The target is the polymerase nucleotidyl transferase domain-containing protein.

Target sequence: MDKKYILDKLSQIDKNKYGIFEIGLFGSYAKDSADDDSDIDILVKLEFRKGMYQNFCELHKELEKSFNRKVDLIEKGTFDYKIKNNNVKEYKEKIKEEILGSVIYV

Starting binder: SERERLREELGDLFEEALAHEDDEARLRRLAERVAEIIERLDPEVARLIAEAVEDGNPRQALRHAISFNANGDPGKAVRLALR

Modelled complex:
């Protein structure tokens, strides 16, 4: 299991089937720091419409089946939020920026 | 299992919300219900949901909740986004 294999499989996903606008790899595999026990971290942007929740769940199942590994799937819309608490804001914005700056889209 | 039941309940709430996107009061009630369901399983996600509701943005609250269900350990996916 390596980065190129993951990206090739992601590029084969039928984006129209799941209403996918964007899909990409982040985390340890994207940073070349993964080991044999690392989860696969996937970021997805889905169309916000009826069936979105079912599409998310079905995509997650397909990814775990395709990789035969645990997949952490995150919907990108969770980052469209402006955090009001300044102490939490700085910490969470750094994490958001790290993920969004390292993601490799296909 | 408990997670399967929660996933089905969250799915039903999501579909109701998406069917009534222009009904702000309904979206707020649905997002509050989602936060209640998630609170015992992942207080950090429930906090994000509650903050979005207080901010007058129930659509964003539901977007936080969708990531909750990613892995059979829904808090992990959101915590990875927030790490």
């Amino acid at each position: 299991m390596d980065k190129k294999y993951i990206l090739d499989k992601l590029s084969q996903i039928d984006k129209n089937k799941y209403g996918i606008f964007e899909i990409g790899l982040f985390g340890s595999y994207a940073k070349d720091s993964a080991d044999d026990d690392s989860d696969i971290d996937i970021l997805v942007k889905l169309e916000f419409r009826k069936g979105m929740y079912q599409n998310f769940c079905e995509l997650h199942k397909e990814l775990e089946k395709s990789f035969n590994r645990k997949v952490d799937l995150i919907e990108k819309g969770t980052f469209d939020y402006k955090i009001k608490n300044n102490n939490v804001k700085e910490y969470k914005e750094k994490i958001k920026e790290e993920i969004l700056g390292s993601v490799i889209y296909v | 299992s408990e997670r399967e039941r929660l996933r089905e309940e969250l799915g039903d709430l999501f579909e109701e919300a998406l069917a009534h996107e222009d009904d702000e009061a309904r979206l707020r009630r649905l997002a509050e219900r989602v936060a209640e369901i998630i609170e015992r399983l992942d207080p950090e996600v429930a906090r994000l949901i509650a903050e979005a509701v207080e901010d007058g943005n129930p659509r964003q609250a539901l977007r936080h909740a969708i990531s909750f269900n990613a892995n059979g350990d829904p808090g992990k996916a959101v915590r990875l986004a927030l790490r």

All structures and binding changes here were predicted by computation, not measured.

## Design 1

The binder mutations were Arg59→Leu and His64→Gln, both in helix 4. Arg59 had rested on target Phe48, while His64 touched target Tyr81 and hydrogen-bonded to Thr78. The design ranked lower than the starting binder, which remained the reference. It could not be placed reliably, perhaps because those contacts were disturbed.

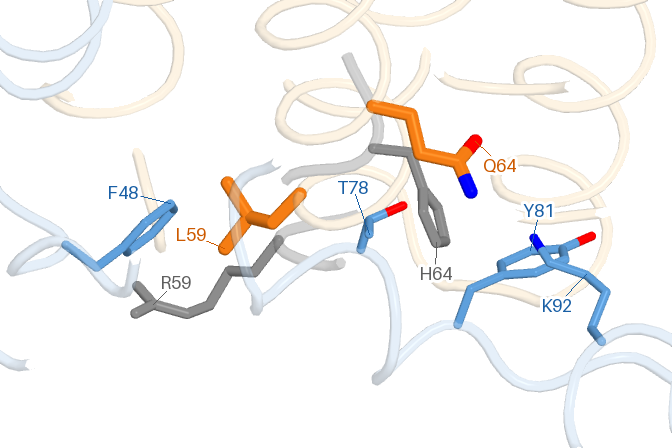
His64→Gln and Arg59→Leu (old side chains gray, new orange) with target Phe48, Thr78 and Tyr81 (blue). Each close-up shows one of several predicted models, with close polar atoms joined by dashes; only those that persist from model to model count as bonds in the text.

## Design 2

This combined Ala19→Asp (helix 1), Asp55→Asn (helix 3), and Gln60→Glu and Leu62→Ile (helix 4). Asp55 had formed a salt bridge with target Lys84, and Gln60 touched target Asp80, Tyr81 and the Gly77 backbone. The other two had no stable contacts.

The design came out far ahead in the prediction and became the reference, carrying all four mutations forward. In a shifted pose, Ile62 met target Phe48, Asn55 hydrogen-bonded to target Lys84 and the Lys82 backbone, and Asp19 grazed target Lys50. Glu60 lost the bond to target Gly77. Extra nonpolar packing may have helped, but no mutation was isolated.

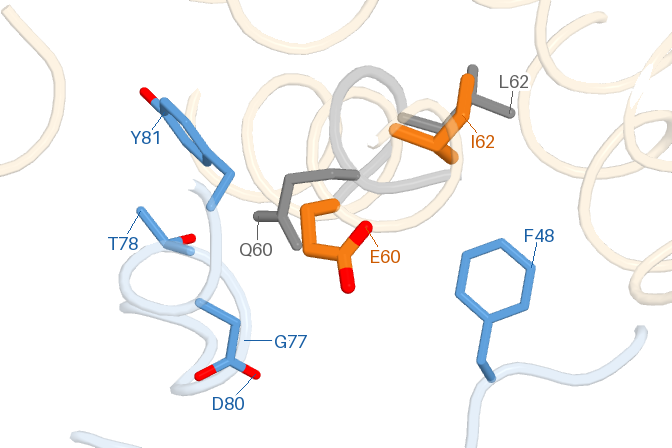
Gln60→Glu and Leu62→Ile with target Phe48, Gly77, Asp80 and Tyr81.

## Design 3

Asn55→Glu and Asn69→Phe replaced two hydrogen-bonding amides, the first paired with target Lys82 and Lys84, the second (helix 4) with target Tyr53. Predicted affinity was much lower, with no dependable binding mode. Neither replacement can donate a side-chain hydrogen bond, which may have mattered.

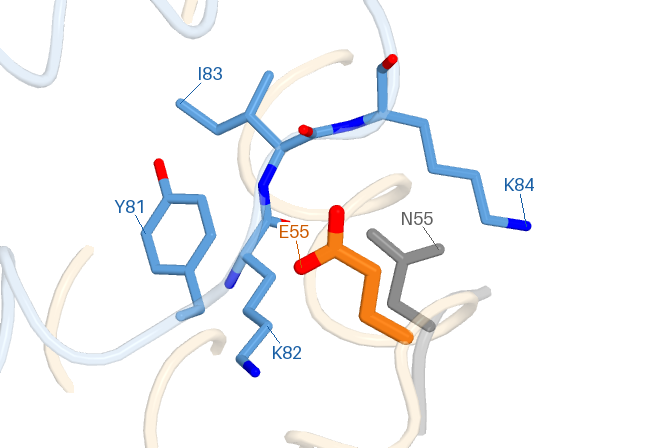
Asn55→Glu, overlaid on the reference pose, with target Lys82, Ile83 and Lys84.

## Design 4

Helix 4 received Glu60→Asp, Ile62→Val and Ala70→Glu, and helix 5 Lys76→Arg. Glu60 had touched target Asp80 and Tyr81, Ile62 target Phe48, and Ala70 target Phe56; Lys76 had no regular partner. The design scored far below the reference and did not dock convincingly. Shorter side chains, or a charge against an aromatic ring, could have spoiled the packing.

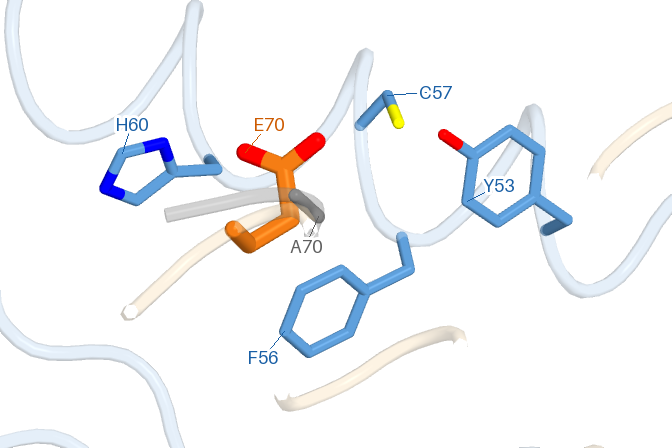
Ala70→Glu with target Tyr53, Phe56, Cys57 and His60.

## Design 5

Here the mutations were Phe14→Ser, Asn55→Trp, Val78→Ala and Arg83→Tyr. Phe14 (helix 1) had lain against target Tyr53, and Val78 (helix 5) against target Asp72 and Ile74. Asn55 bonded to the target's Lys82–Lys84 loop, and terminal Arg83 brushed target Lys92. The design was predicted to bind much worse. Its placement was uncertain, and trimming two hydrophobic contacts is one plausible cause.

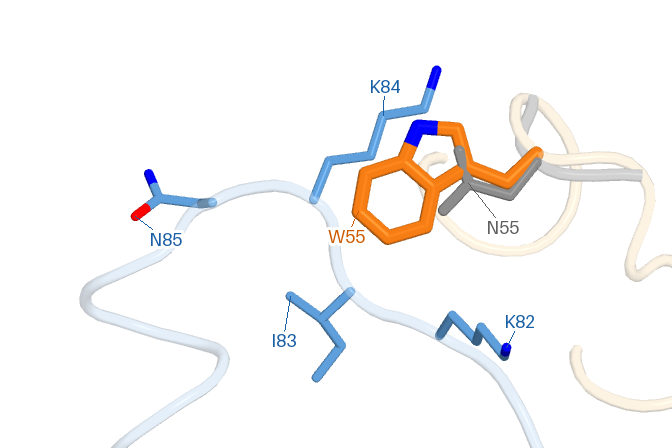
Asn55→Trp, overlaid on the reference pose, with target Lys82 through Asn85.

## Design 6

Phe14→Trp enlarged the ring facing target Tyr53. Glu51→Phe replaced a helix 3 residue that touched target Ile83 and hydrogen-bonded to the Lys84 backbone. The pair ranked far lower. No trustworthy complex emerged, so crowding at 14 and a lost bond at 51 are only guesses.

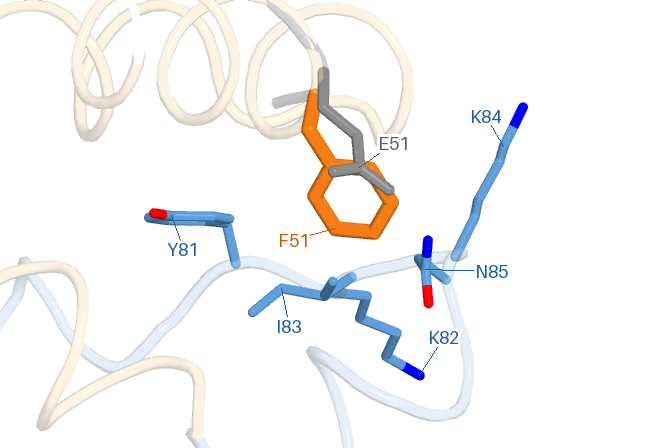
Glu51→Phe, overlaid on the reference pose, with target Tyr81 through Asn85.

## Design 7

Arg63→Val and His64→Asn in helix 4 came with Asn71→Ile and Asp73→Tyr in the following loop. Arg63 had salt-bridged to target Glu75 and reached Leu46, Phe48, Met52 and Gly77. His64 touched target Thr78 and Tyr81, while Asn71 and Asp73 bonded to target Leu73 and Lys70, respectively. This design fell far behind in the prediction and had no clear pose, possibly because it disrupted several polar contacts at once.

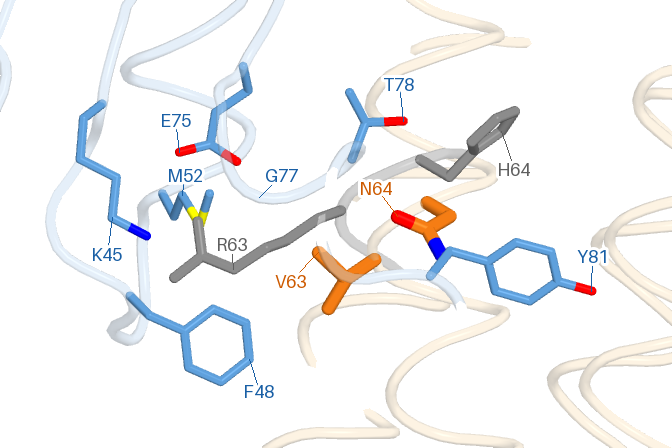
Arg63→Val and His64→Asn with target Phe48, Glu75, Thr78 and Tyr81.

## Design 8

Two glutamates changed, Glu15→Asn and Glu51→Arg. From helix 1, Glu15 had touched target Tyr53 and bonded to the Gly51 and Gln54 backbones; Glu51 held target Ile83 and Lys84. Predicted binding was far worse. Asn15 kept only the bond to target Gly51, and Arg51 made no lasting contact. Asparagine was probably too short, and arginine may have been repelled by the target's nearby lysines.

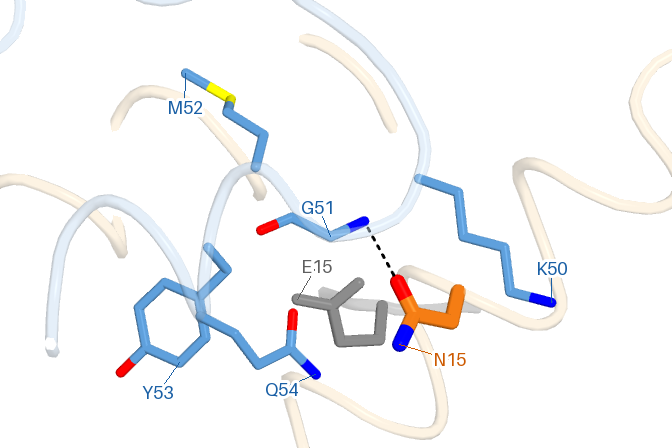
Glu15→Asn with target Gly51, Tyr53 and Gln54.

## Design 9

Asp19→Arg reversed a charge that skimmed target Lys50, and Asn57→Asp charged a loop residue lying on target Tyr81. The design ranked much lower, without a reliable pose. Repulsion between Arg19 and target Lys50 is conceivable, but these modest contacts do not explain so large a drop.

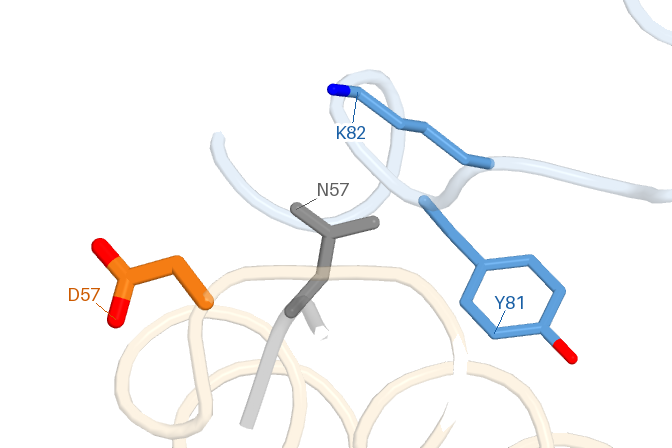
Asn57→Asp with target Tyr81 and Lys82.

## Design 10

Glu60→Gln restored the original residue beside target Asp80 and Tyr81. Ile66→Ser changed a helix 4 residue seated against target Tyr53 and Phe56. The result scored well below the reference, with its binding mode unresolved. A small polar serine would probably cover those rings poorly, although the reversion may have contributed.

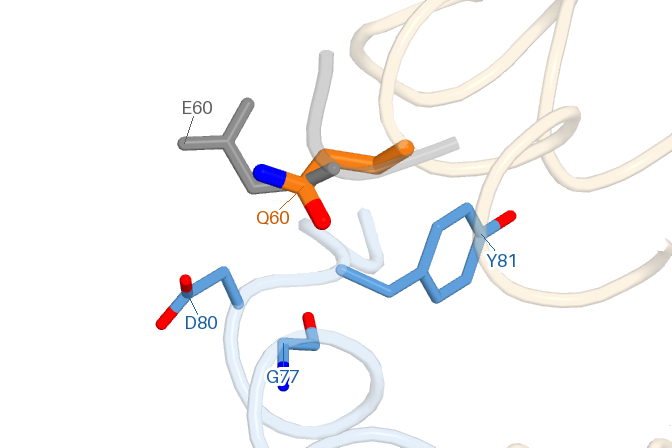
Glu60→Gln with target Gly77, Asp80 and Tyr81.

## Design 11

Arg63→His and Asp73→Gln were joined by Ala77→Asn and Leu80→Tyr in helix 5. Arg63 had paired with target Glu75, and the backbones of Asp73 and Leu80 bonded to target Lys70 and Lys92, respectively. Ala77 had no consistent contact. Predicted affinity was far lower. With no credible complex, the cause could not be assigned.

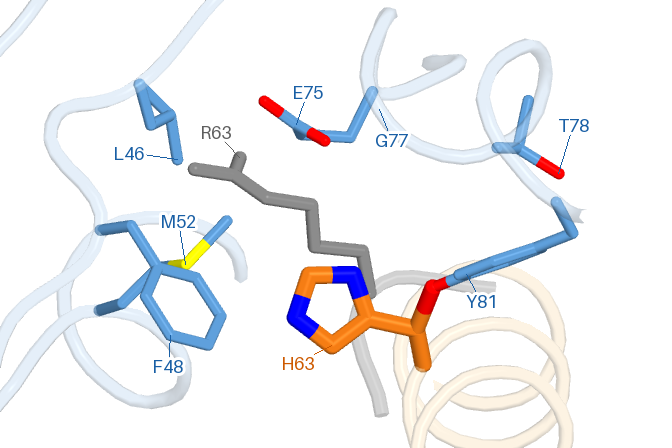
Arg63→His with target Leu46, Phe48, Met52 and Glu75.

## Design 12

This design carried Leu18→Ile, Leu48→Val, Glu60→Phe and Asp73→Phe. Leu18 (helix 1) had nestled among target Phe48, Arg49, Met52 and Tyr53, sharing a backbone hydrogen bond with Lys50. Binder Leu48 (helix 3) grazed target Tyr81, Glu60 touched target Asp80 and Tyr81, and Asp73 bonded to target Lys70.

It came out behind in the prediction. Ile18 kept the packing but lost the backbone bond, perhaps because it branches closer to the main chain. Val48 lost contact, Phe60 lay on target Thr78 and Tyr81, and Phe73 retained its backbone bond.

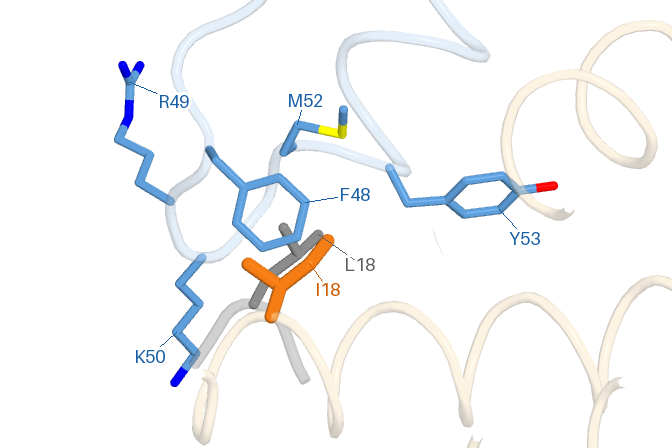
Leu18→Ile with target Phe48, Arg49, Lys50, Met52 and Tyr53.

## Design 13

Asn55→Val and Ala70→Gly altered the residues facing the target's Lys82–Lys84 loop and Phe56, respectively. The design ranked far below the reference. Val55 still touched target Lys84 but made no hydrogen bonds, and Gly70 only skimmed the target helix around Phe56. Either loss could be responsible, and glycine may also have loosened helix 4.

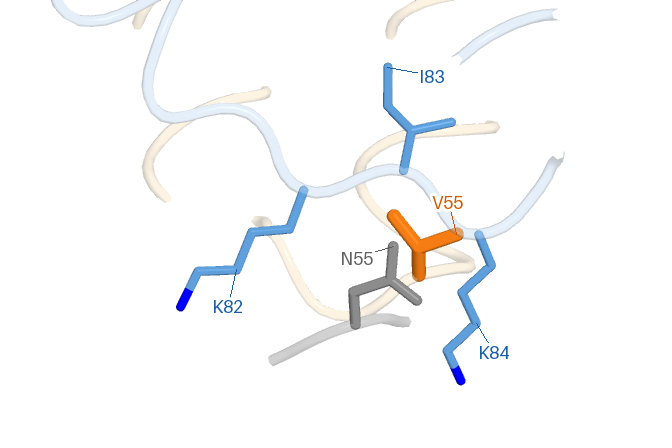
Asn55→Val with target Lys82, Ile83 and Lys84.

## Design 14

Glu60→Gln, beside target Asp80 and Tyr81, was now paired with Ile66→Leu, at the contact with target Tyr53 and Phe56. This was predicted to bind much worse and found no settled pose. Leucine is also hydrophobic, so shape may matter at 66. However, design 10 shared Glu60→Gln, which could account for both results.

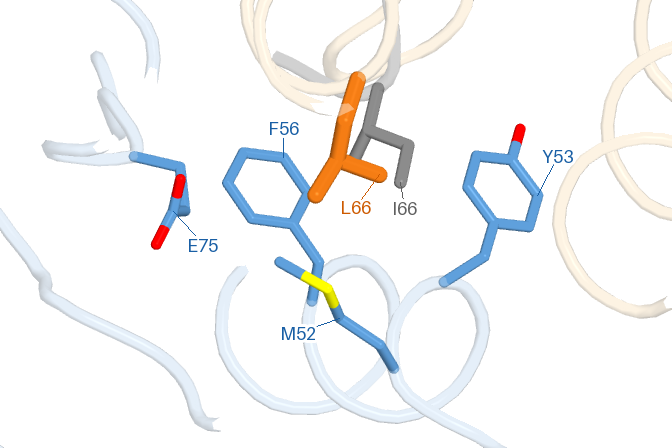
Ile66→Leu with target Met52, Tyr53, Phe56 and Glu75.

## Design 15

The mutations were Arg63→Ser and Leu80→Ile. Arg63 had made broad contacts around its salt bridge to target Glu75, while sitting near positively charged target Lys45. Leu80's backbone had bonded to target Lys92.

The design scored above the reference and replaced it, keeping both mutations. Ser63 hydrogen-bonded to target Glu75, touched Gly77 and bonded through its backbone to Thr78. Ile80 met target Ile95. Relief of charge repulsion, the new hydrophobic contact, or both may explain the gain. Valine and histidine would also have reduced the charge at 63, but each came with three other mutations.

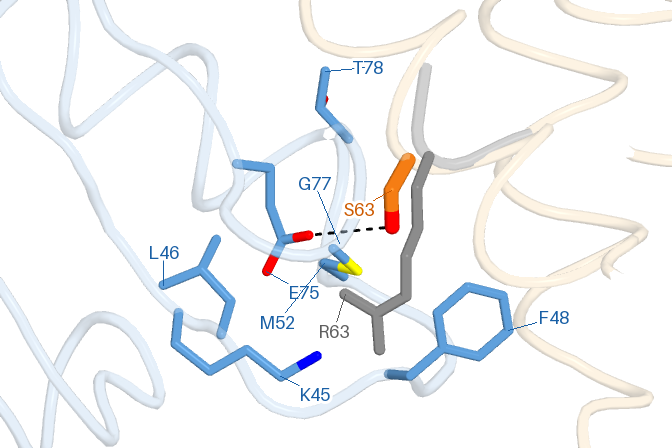
Arg63→Ser with target Lys45, Glu75, Gly77 and Thr78.

## Design 16

Leu18→Glu changed the residue tucked among target Phe48, Met52 and Tyr53, and Ala52→Leu enlarged a helix 3 contact with target Tyr81. Predicted affinity was much lower than for the new reference. Glu18 left target Phe48 and bonded to the Gly51–Tyr53 backbone, where binder Glu15 lost its bonds. Leu52 still touched target Tyr81. The two glutamates may have competed for one site while hydrophobic packing was sacrificed.

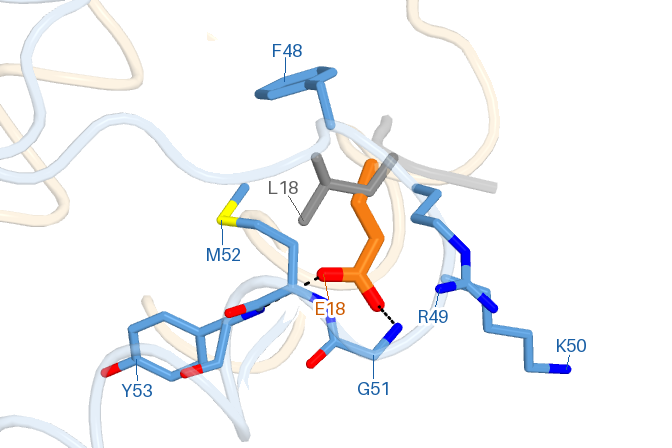
Leu18→Glu with target Phe48 through Tyr53.

## What the predictions favor

Design 15 was the best overall and ranked far higher than the start. It carried Ala19→Asp, Asp55→Asn, Gln60→Glu, Leu62→Ile, Arg63→Ser and Leu80→Ile.

Final binder: SERERLREELGDLFEEALDHEDDEARLRRLAERVAEIIERLDPEVARLIAEAVENGNPREAISHAISFNANGDPGKAVRIALR

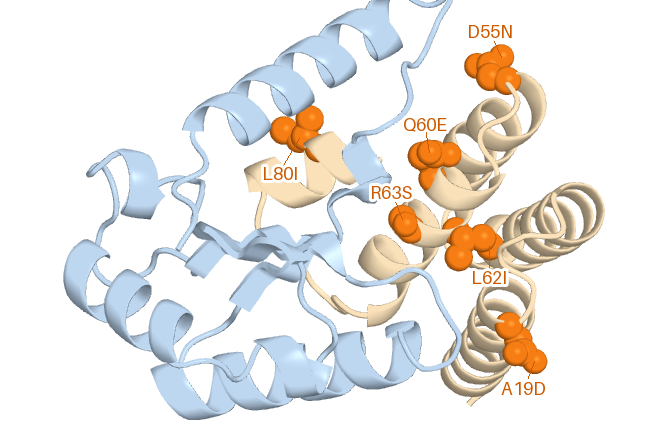
The final complex, with the target pale blue, the binder pale orange and the mutated side chains as orange spheres.

Mutations always came in groups, so individual preferences are inferences. The predictions favor covering target Phe48, Met52, Tyr53 and Phe56 with closely fitting nonpolar residues: binder Phe14, Leu18, Ile62, Ile66 and Ala70. Binder Val78 and Ile80 extend that packing to target Ile74 and Ile95, while binder Ala52, Asn57, Glu60 and His64 surround target Tyr81.

Among the binder's polar positions, they favor glutamates at 15 and 51 to reach the target backbone, a small neutral hydrogen-bonding residue at 63 for target Glu75, and asparagines at 69 and 71 for target Tyr53 and Leu73. Asn55 also looks worth keeping, although its contacts did not persist in the final model.

They argue against putting polar residues into the hydrophobic patch, resizing or rebranching its side chains, replacing hydrogen-bonding residues with nonpolar ones, and placing positive charge near the target's lysines.